Mutating a minibinder against a bacterial transposase IS200-like domain-containing protein

Target sequence: MGRSRYKVLEDRPHFVTCTTVNWIPIFSHPEFAQIILNSLKFLHDQHRLILHSYVLMENHLHLIGTAENLSKEIRTFKSFTARSIIDQLKQNQSHHLLTQLKAAKLPHKTDQEYQLWQEGFHPQAILTEEMLWQKLDYIHNNPVKRGYIDDPLHWRYSSYRNYQDLPGLIPIEIIS

Starting binder sequence: MEEYYRRQFRKALRLAAALGSDELVERVVAAFRRALENGEVDEDELQDLQLDIGREIVRADERARRQ

Structure prediction before any mutation:
């Protein structure tokens, strides 16, 4: 039952993970975390990726989302956020972080010098209410399980506040 | 064990070894052995290892640049 055999099912919510190359903790920097949040908000507001839940950790993003073409929206999200963050690193002259994001040169990727996200797309369709609850719990408790905080409410970069009827950093569509 | 997790452990081991960190290498090997013995991967443990490796990569680069 390999995760690589999962496929996108029409308009169902999917659990998606995006992870940085070499697990570099780039999102410990608030300015880069904000770029991720702004892009998610844009996609949600444009009805391209309906965001149901998320957590942004220092080296990865978990989300639950729905889109007509999920693979396209995630690919575009990865491309845009990578470009934005790499451009900001160049503008800030953060050469040490840029060095960590240098892409391995592949014949079919000759134009890209830097890479933020690991390649690959392994969505998990959410088929049952039990699976939904498990993924929501996993997302919202991730910072607690890591030992960063005692209460999921205290992690700024997650949808937990939205699910508690409190203002989150970006809008989501609550899934019941 | 799924091929995805085997790739993650191999990458973690390669990077830990390249960093010269006996501690990280030992932790990766132990986690891999536990996953094989248990028939399942402890995802929280793997995520902790991955983060520690990413942090050490950044720290090692910073040390090299201070010369």
């Amino acid at each position: 039952m390999g995760r690589s055999r999962y496929k996108v099912l029409e308009d169902r919510p999917h659990f998606v993970t995006c992870t940085t190359v070499n697990w570099i903790p780039i999102f410990s920097h608030p300015e880069f975390a904000q770029i991720i949040l702004n892009s998610l908000k844009f996609l949600h507001d444009q009805h391209r990726l309906i965001l149901h839940s998320y957590v942004l950790m220092e080296n990865h993003l978990h989300l639950i989302g729905t889109a007509e073409n999920l693979s396209k929206e995630i690919r575009t999200f990865k491309s845009f956020t990578a470009r934005s963050i790499i451009d900001q690193l160049k503008q800030n002259q953060s050469h040490h972080l840029l060095t960590q994001l240098k892409a391995a040169k592949l014949p079919h990727k000759t134009d890209q010098e830097y890479q933020l996200w690991q390649e690959g797309f392994h969505p998990q369709a959410i088929l049952t209410e039990e699976m939904l609850w498990q993924k929501l719990d996993y997302i919202h408790n991730n910072p607690v399980k890591r030992g960063y905080i005692d209460d999921p409410l205290h992690w700024r970069y997650s949808s937990y506040r939205n699910y508690q009827d409190l203002p989150g950093l970006i809008p989501i569509e609550i899934i019941s | 064990m799924e091929e995805y997790y085997r790739r993650q452990f191999r990458k973690a081991l390669r990077l830990a070894a390249a960093l010269g960190s006996d501690e990280l290498v030992e932790r990766v090997v132990a986690a891999f052995r536990r996953a094989l013995e248990n028939g399942e991967v402890d995802e929280d443990e793997l995520q902790d290892l991955q983060l520690d490796i990413g942090r050490e990569i950044v720290r090692a680069d910073e040390r090299a640049r201070r010369q």

All structures and binding effects here are model predictions, and experiments might show otherwise.

1. Problem: How does predicted binding shift, if at all, with the binder mutation p.Gln50Met? Solution: It shifts sharply downward. In the starting design, Gln50 on helix 3 rests against the target's Trp23, whereas the mutant cannot be placed reliably on the target. Methionine has similar reach but no amide, so the polar tip may matter. The starting design remains the incumbent.

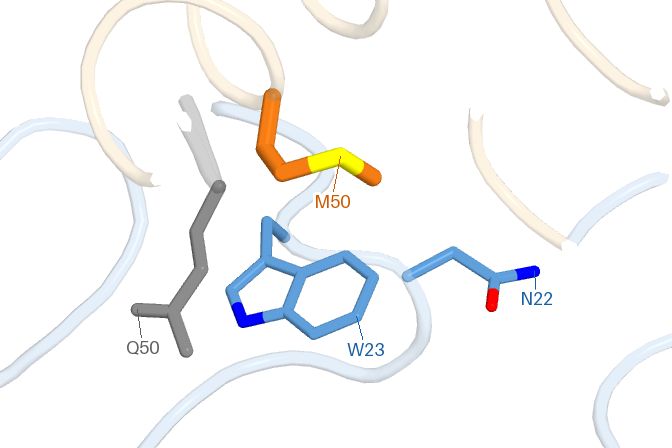
The p.Gln50Met site with target Asn22 and Trp23, showing the old side chain in gray, the new one in orange and target residues in blue. Here and below, any dashes link polar atoms that lie close in one sampled model; the discussion ignores those that don't recur across predictions.

2. Problem: What is the predicted effect of p.Ile53Glu + p.Arg55Leu on binding? Solution: Strongly negative, and the pair is dropped. On the incumbent's helix 3, Ile53 lies against target Trp23, while Arg55 forms a salt bridge with target Glu58 and a hydrogen bond to Tyr148. No dependable complex emerges for the mutant. Putting charge into a hydrophobic contact could be responsible, as could removing the ion pair.

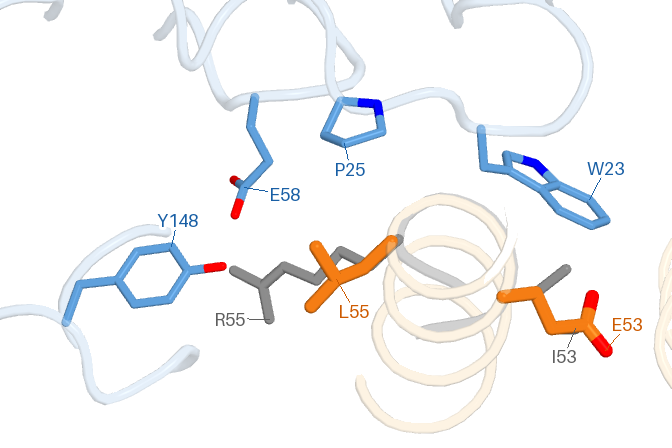
The p.Ile53Glu + p.Arg55Leu mutant overlaid on the incumbent's pose, with target Trp23, Pro25, Glu58 and Tyr148.

3. Problem: Is the interaction likely to be reinforced by p.Gln50Ile? Solution: No, it is predicted to be severely undermined. Gln50's contact with target Trp23 again gives way to an uncertain binding arrangement. Both a flexible and a branched hydrophobic replacement fare badly, suggesting that this site needs more than a greasy surface. Gln50 stays.

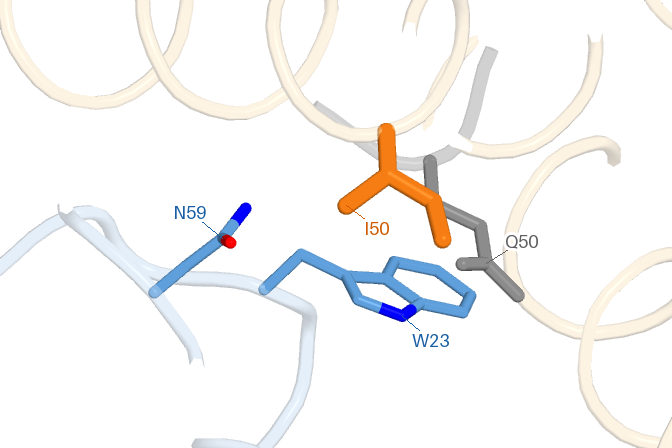
The p.Gln50Ile site with target Trp23 and Asn59.

4. Problem: Which is predicted to bind more tightly, p.Ala12Gly + p.Ile57Val or the incumbent? Solution: The mutant, which becomes the incumbent. On helix 1, Ala12 leans on target Trp23, which glycine only grazes. On helix 3, Ile57 packs against target Ile24 and Gln100, while valine just brushes Asn22 and Ile24. Binder Glu2, Gln8 and Gln47 gain hydrogen bonds to target His122, Gln118 and His60, respectively, although Lys11 loses its packing with target Asn22, and Val58 with Ile24. Smaller residues may let the binder settle differently, but neither mutation can be credited alone.

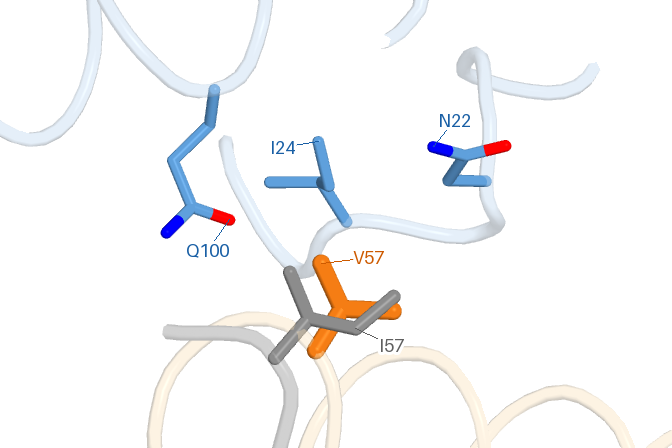
The p.Ile57Val site with target Asn22, Ile24 and Gln100.

5. Problem: Verdict on p.Tyr4Trp + p.Gln47Glu? Solution: Highly beneficial in the prediction, and both are carried forward. Trp4 on helix 1 sits against target His122, as tyrosine does. On helix 3, Glu47 keeps glutamine's hydrogen bonds to target His60, Tyr138 and Asn142, adds His62 as a partner, and replaces the hydrogen bond to Arg146 with a salt bridge. Binder Gln8 loses its bond to target Gln118. A carboxylate plausibly suits this cluster of hydrogen-bond donors and positive charge, though the larger ring at position 4 may contribute too.

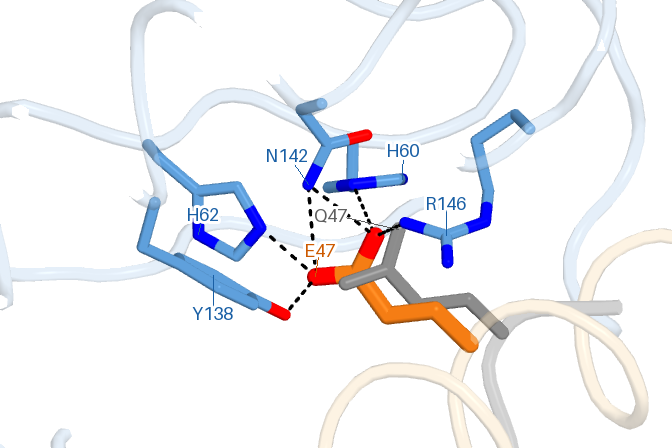
The p.Gln47Glu site with target His60, His62, Tyr138, Asn142 and Arg146.

6. Problem: Which way, if any, does modelled binding move with p.Glu43Leu + p.Asp44Pro? Solution: Steeply downward, so the incumbent stands. Early in helix 3, Leu43 preserves glutamate's packing against target Tyr138. Pro44 also meets Tyr138, but forfeits aspartate's salt bridges to target Lys145 and Arg146 and its backbone hydrogen bond with Arg146. Binder Glu47 loses its own bridge to Arg146, and binder Arg7 approaches the like-charged target Arg5. These electrostatic costs probably outweigh Gln8's new hydrogen bonds to target Trp23 and Gln118.

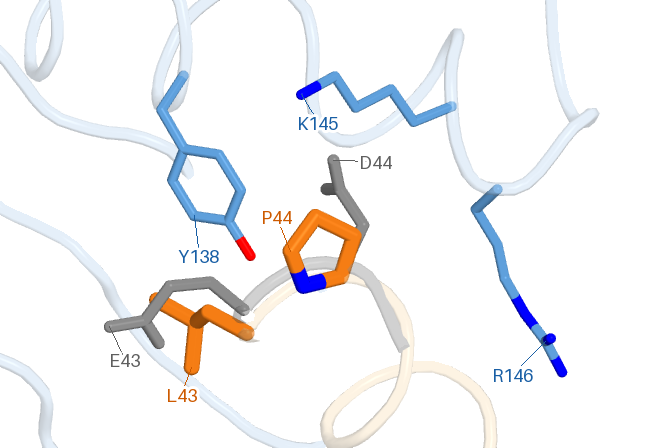
The p.Glu43Leu + p.Asp44Pro sites with target Tyr138, Lys145 and Arg146.

7. Problem: What effect is p.Gln8Val + p.Gly54Ala expected to have on binding? Solution: A very negative one, and neither is kept. Gln8 on helix 1 lightly touches target Trp23 and Gln118, while Gly54 on helix 3 skims the target loop from Asn22 to Pro25. The mutant has no trustworthy placement. Even a methyl group at position 54 may crowd that loop, although the change at position 8 cannot be excluded as the cause.

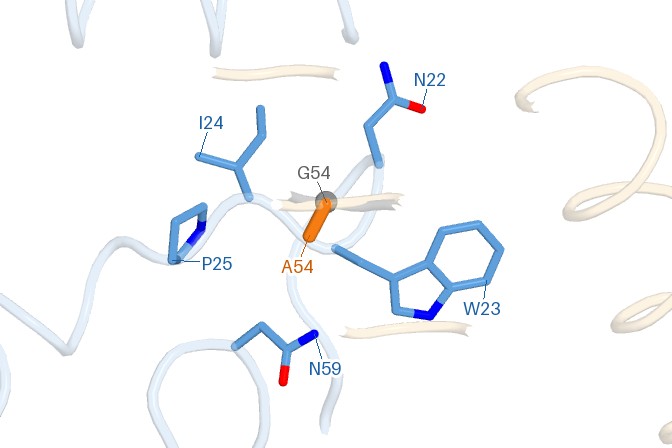
The p.Gly54Ala site overlaid on the incumbent's pose, with target Asn22, Trp23, Ile24, Pro25 and Asn59.

8. Problem: Is p.Leu51Ile likely to reinforce the interaction? Solution: Yes, reinforcement is predicted, and this mutant becomes the incumbent. Leu51 on helix 3 packs against target Glu58 and Arg146, whereas isoleucine retains only the Arg146 contact. Moving the branch nearer the backbone might improve the fit, but the contacts do not explain the gain.

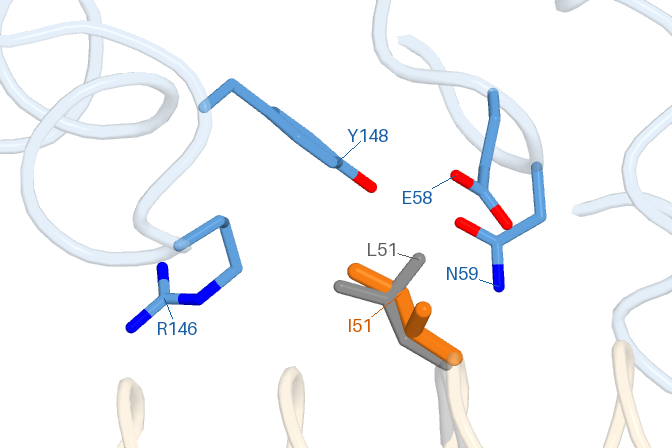
The p.Leu51Ile site with target Glu58, Asn59, Arg146 and Tyr148.

9. Problem: Between p.Asp48His + p.Val57Ile and the incumbent, which has the tighter computed binding? Solution: The incumbent, which is retained. On helix 3, His48 trades aspartate's salt bridge with target Arg146 for packing there and a hydrogen bond to the Lys145 backbone. Binder Asp44 loses its packing with Lys145 and its backbone hydrogen bond with Arg146. Ile57 and Val58 both regain packing against target Ile24. The lost charge pairing is a plausible cause, but extra bulk at position 57 may share the blame.

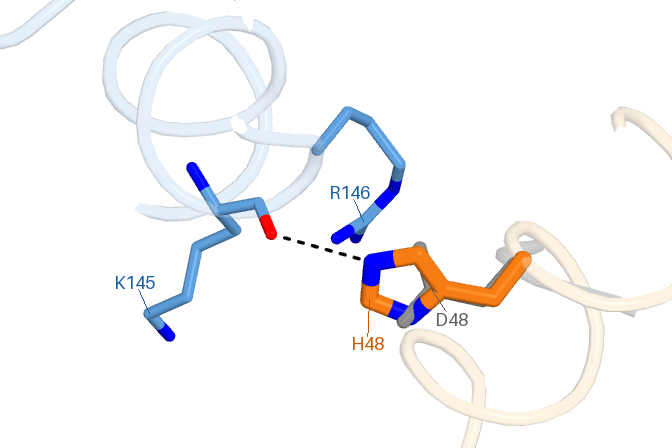
The p.Asp48His site with target Lys145 and Arg146.

10. Problem: What is the verdict on p.Arg65Ser? Solution: Neutral, as modelled, and the incumbent is unchanged. Arg65, late in helix 3, lies against target His96 and hydrogen-bonds to Thr99. The much shorter serine hardly reaches His96, so these peripheral contacts appear to contribute little.

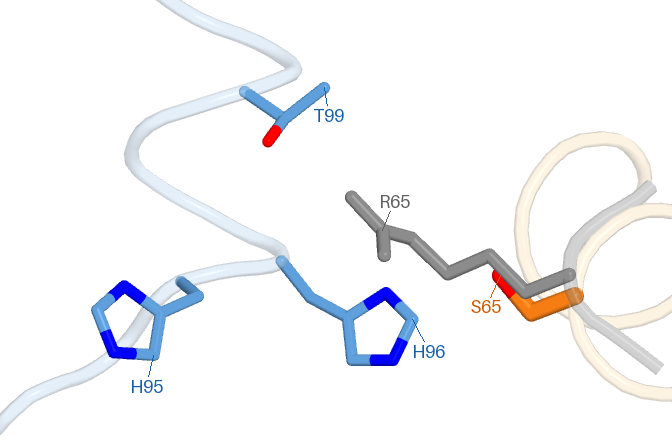
The p.Arg65Ser site with target His95, His96 and Thr99.

11. Problem: How does predicted binding shift, if at all, with p.Asp61Ala? Solution: It stays about level, and the mutation is not adopted. Asp61 on helix 3 hydrogen-bonds to target Gln100, which alanine merely brushes, while binder Gln8 recovers its bond to target Gln118. Either the lost bond is worth little or the recovered one offsets it.

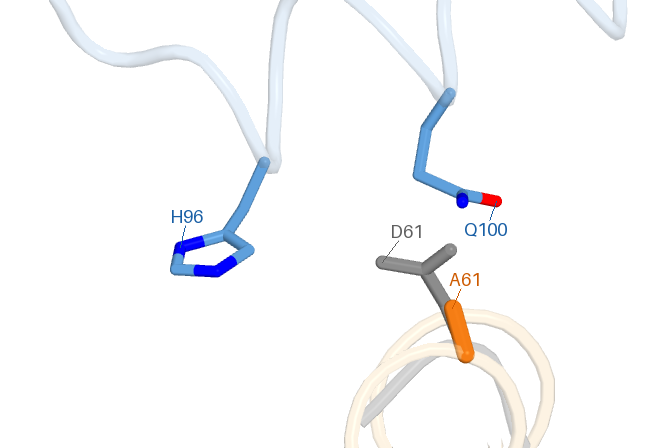
The p.Asp61Ala site with target His96 and Gln100.

12. Problem: What is the computed effect of p.Gln8Ala + p.Gly54Leu on binding? Solution: Strongly negative, so both are discarded. In the incumbent, Gln8 grazes target Trp23 and Gln118, and Gly54 lies beside the Trp23 loop. The mutant finds no convincing way to dock. Leucine's bulk fits the idea that this loop leaves no room for a side chain, but position 8 again changes alongside it.

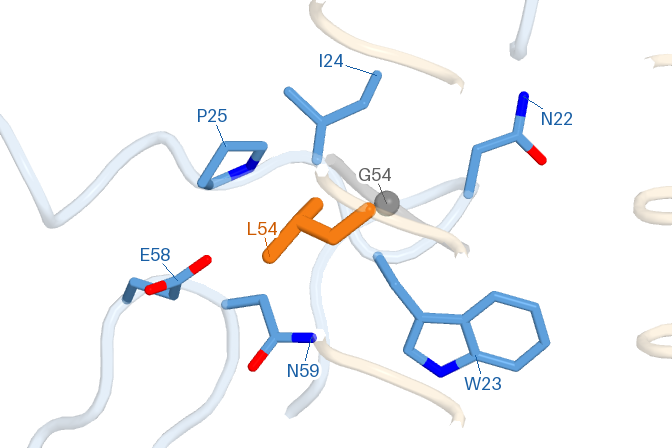
The p.Gly54Leu site overlaid on the incumbent's pose, with target Asn22, Trp23, Ile24, Pro25, Glu58 and Asn59.

13. Problem: Is the interaction likely to be strengthened by p.Val57Ala? Solution: No, it is predicted to weaken, and Val57 stays. Valine's light contacts from helix 3 to target Asn22 and Ile24 disappear, leaving alanine faintly touching Gln100. Valine may be a suitable middle size, although its comparisons with isoleucine involve other mutations.

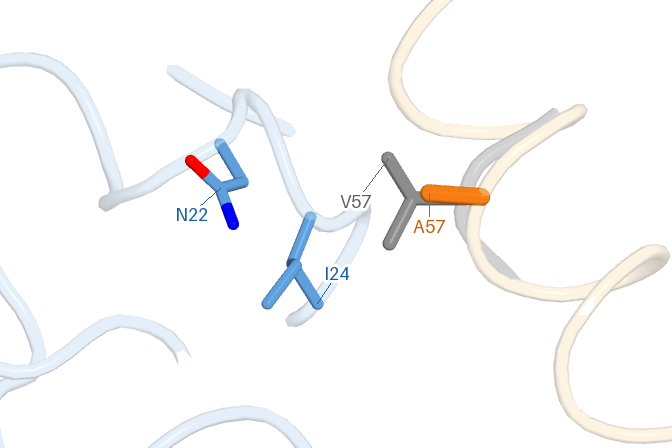
The p.Val57Ala site with target Asn22 and Ile24.

14. Problem: Compare p.Glu47Asn with the incumbent: which is expected to bind more tightly? Solution: The incumbent, by a wide margin, so it stays. Asn47 still hydrogen-bonds to target Tyr138 and rests against Arg146, but loses glutamate's bonds to His60, His62 and Asn142 and its salt bridge. Added packing between binder Asp48 and target Arg146 does not compensate. A shorter, neutral side chain seems unable to satisfy this polar site.

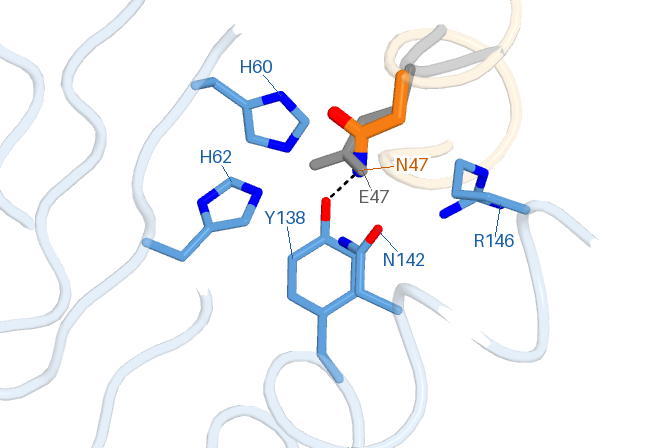
The p.Glu47Asn site with target His60, His62, Tyr138, Asn142 and Arg146.

15. Problem: Verdict on p.Trp4Gln? Solution: Detrimental to predicted binding, and Trp4 is kept. Glutamine still meets target His122, but binder Glu2 loses its hydrogen bond to that histidine and Lys11 its packing against target Trp23, while Asp48 gains packing with target Arg146. The broad indole ring may help seat helix 1 for those neighboring contacts.

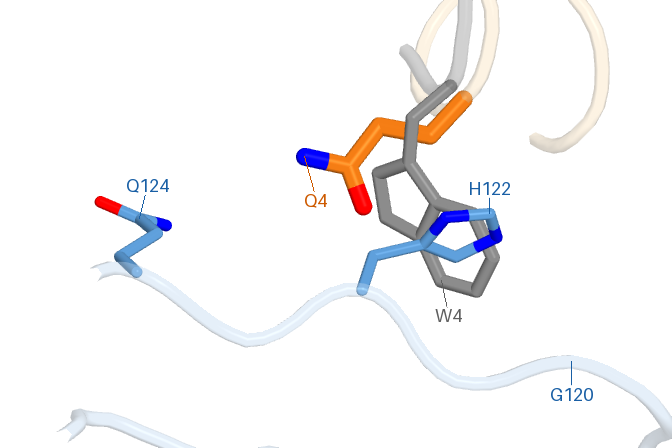
The p.Trp4Gln site with target Gly120, His122 and Gln124.

16. Problem: How does modelled binding change, if at all, with p.Glu47Asp + p.Val58Phe? Solution: It falls sharply, and the incumbent holds. On helix 3, Asp47 keeps the salt bridge and most of glutamate's hydrogen bonds, but not that to target His60. Phe58 extends valine's packing against target Pro25 to Leu97 and Gln100. Binder Tyr5 gains a hydrogen bond to target Gln124, and Gln8 to Trp23 and Gln118, while Lys11 loses its bond to Gln118. The shorter acid or the bulky ring may displace the binder, and their effects cannot be separated.

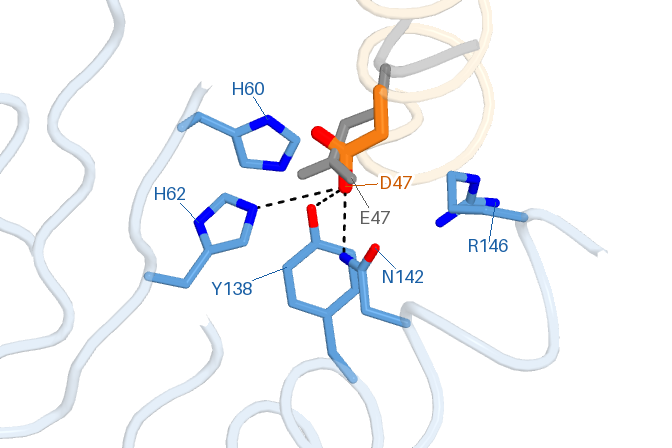
The p.Glu47Asp site with target His60, His62, Tyr138, Asn142 and Arg146.

The best design overall is mutant 8, which carries p.Tyr4Trp + p.Ala12Gly + p.Gln47Glu + p.Leu51Ile + p.Ile57Val and is predicted to bind far better than the start.

Final binder sequence: MEEWYRRQFRKGLRLAAALGSDELVERVVAAFRRALENGEVDEDELEDLQIDIGREVVRADERARRQ

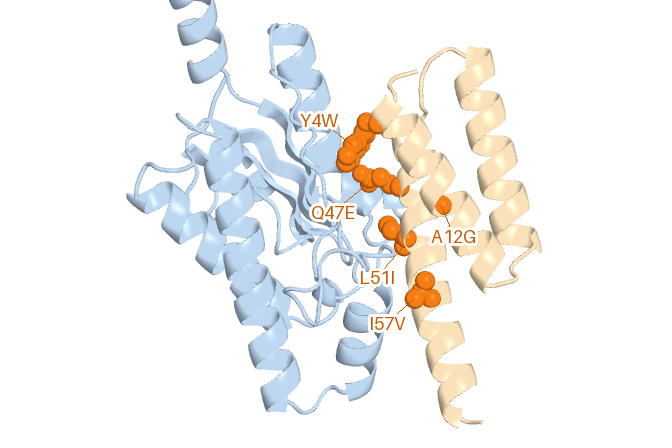
The whole final complex, with the target pale blue, the binder pale orange and side chains that differ from the start as orange spheres.

The predictions favor a binder whose helix 3 presents acids to the target's polar, basic patch. Glutamate at position 47 has the clearest support, with the charge and reach to engage target His60, His62, Tyr138, Asn142 and Arg146. Paired mutations also suggest keeping Asp44 and Asp48 facing target Lys145 and Arg146, and Arg55 facing target Glu58. Nearby, isoleucine is preferred to leucine at binder position 51.

Around the target's Trp23 loop, the favored binder residues are Gln50 and Val57 and, on evidence from paired mutations only, hydrophobic Ile53 and glycines at 12 and 54. A large aromatic at position 4 appears to suit target His122, while positions 61 and 65 tolerate smaller residues. The predictions argue against hydrophobic replacements at 50, shortening or neutralizing Glu47, trimming Val57 to alanine and, less certainly, removing the acids at 44 and 48 or adding bulk at 54 or 58.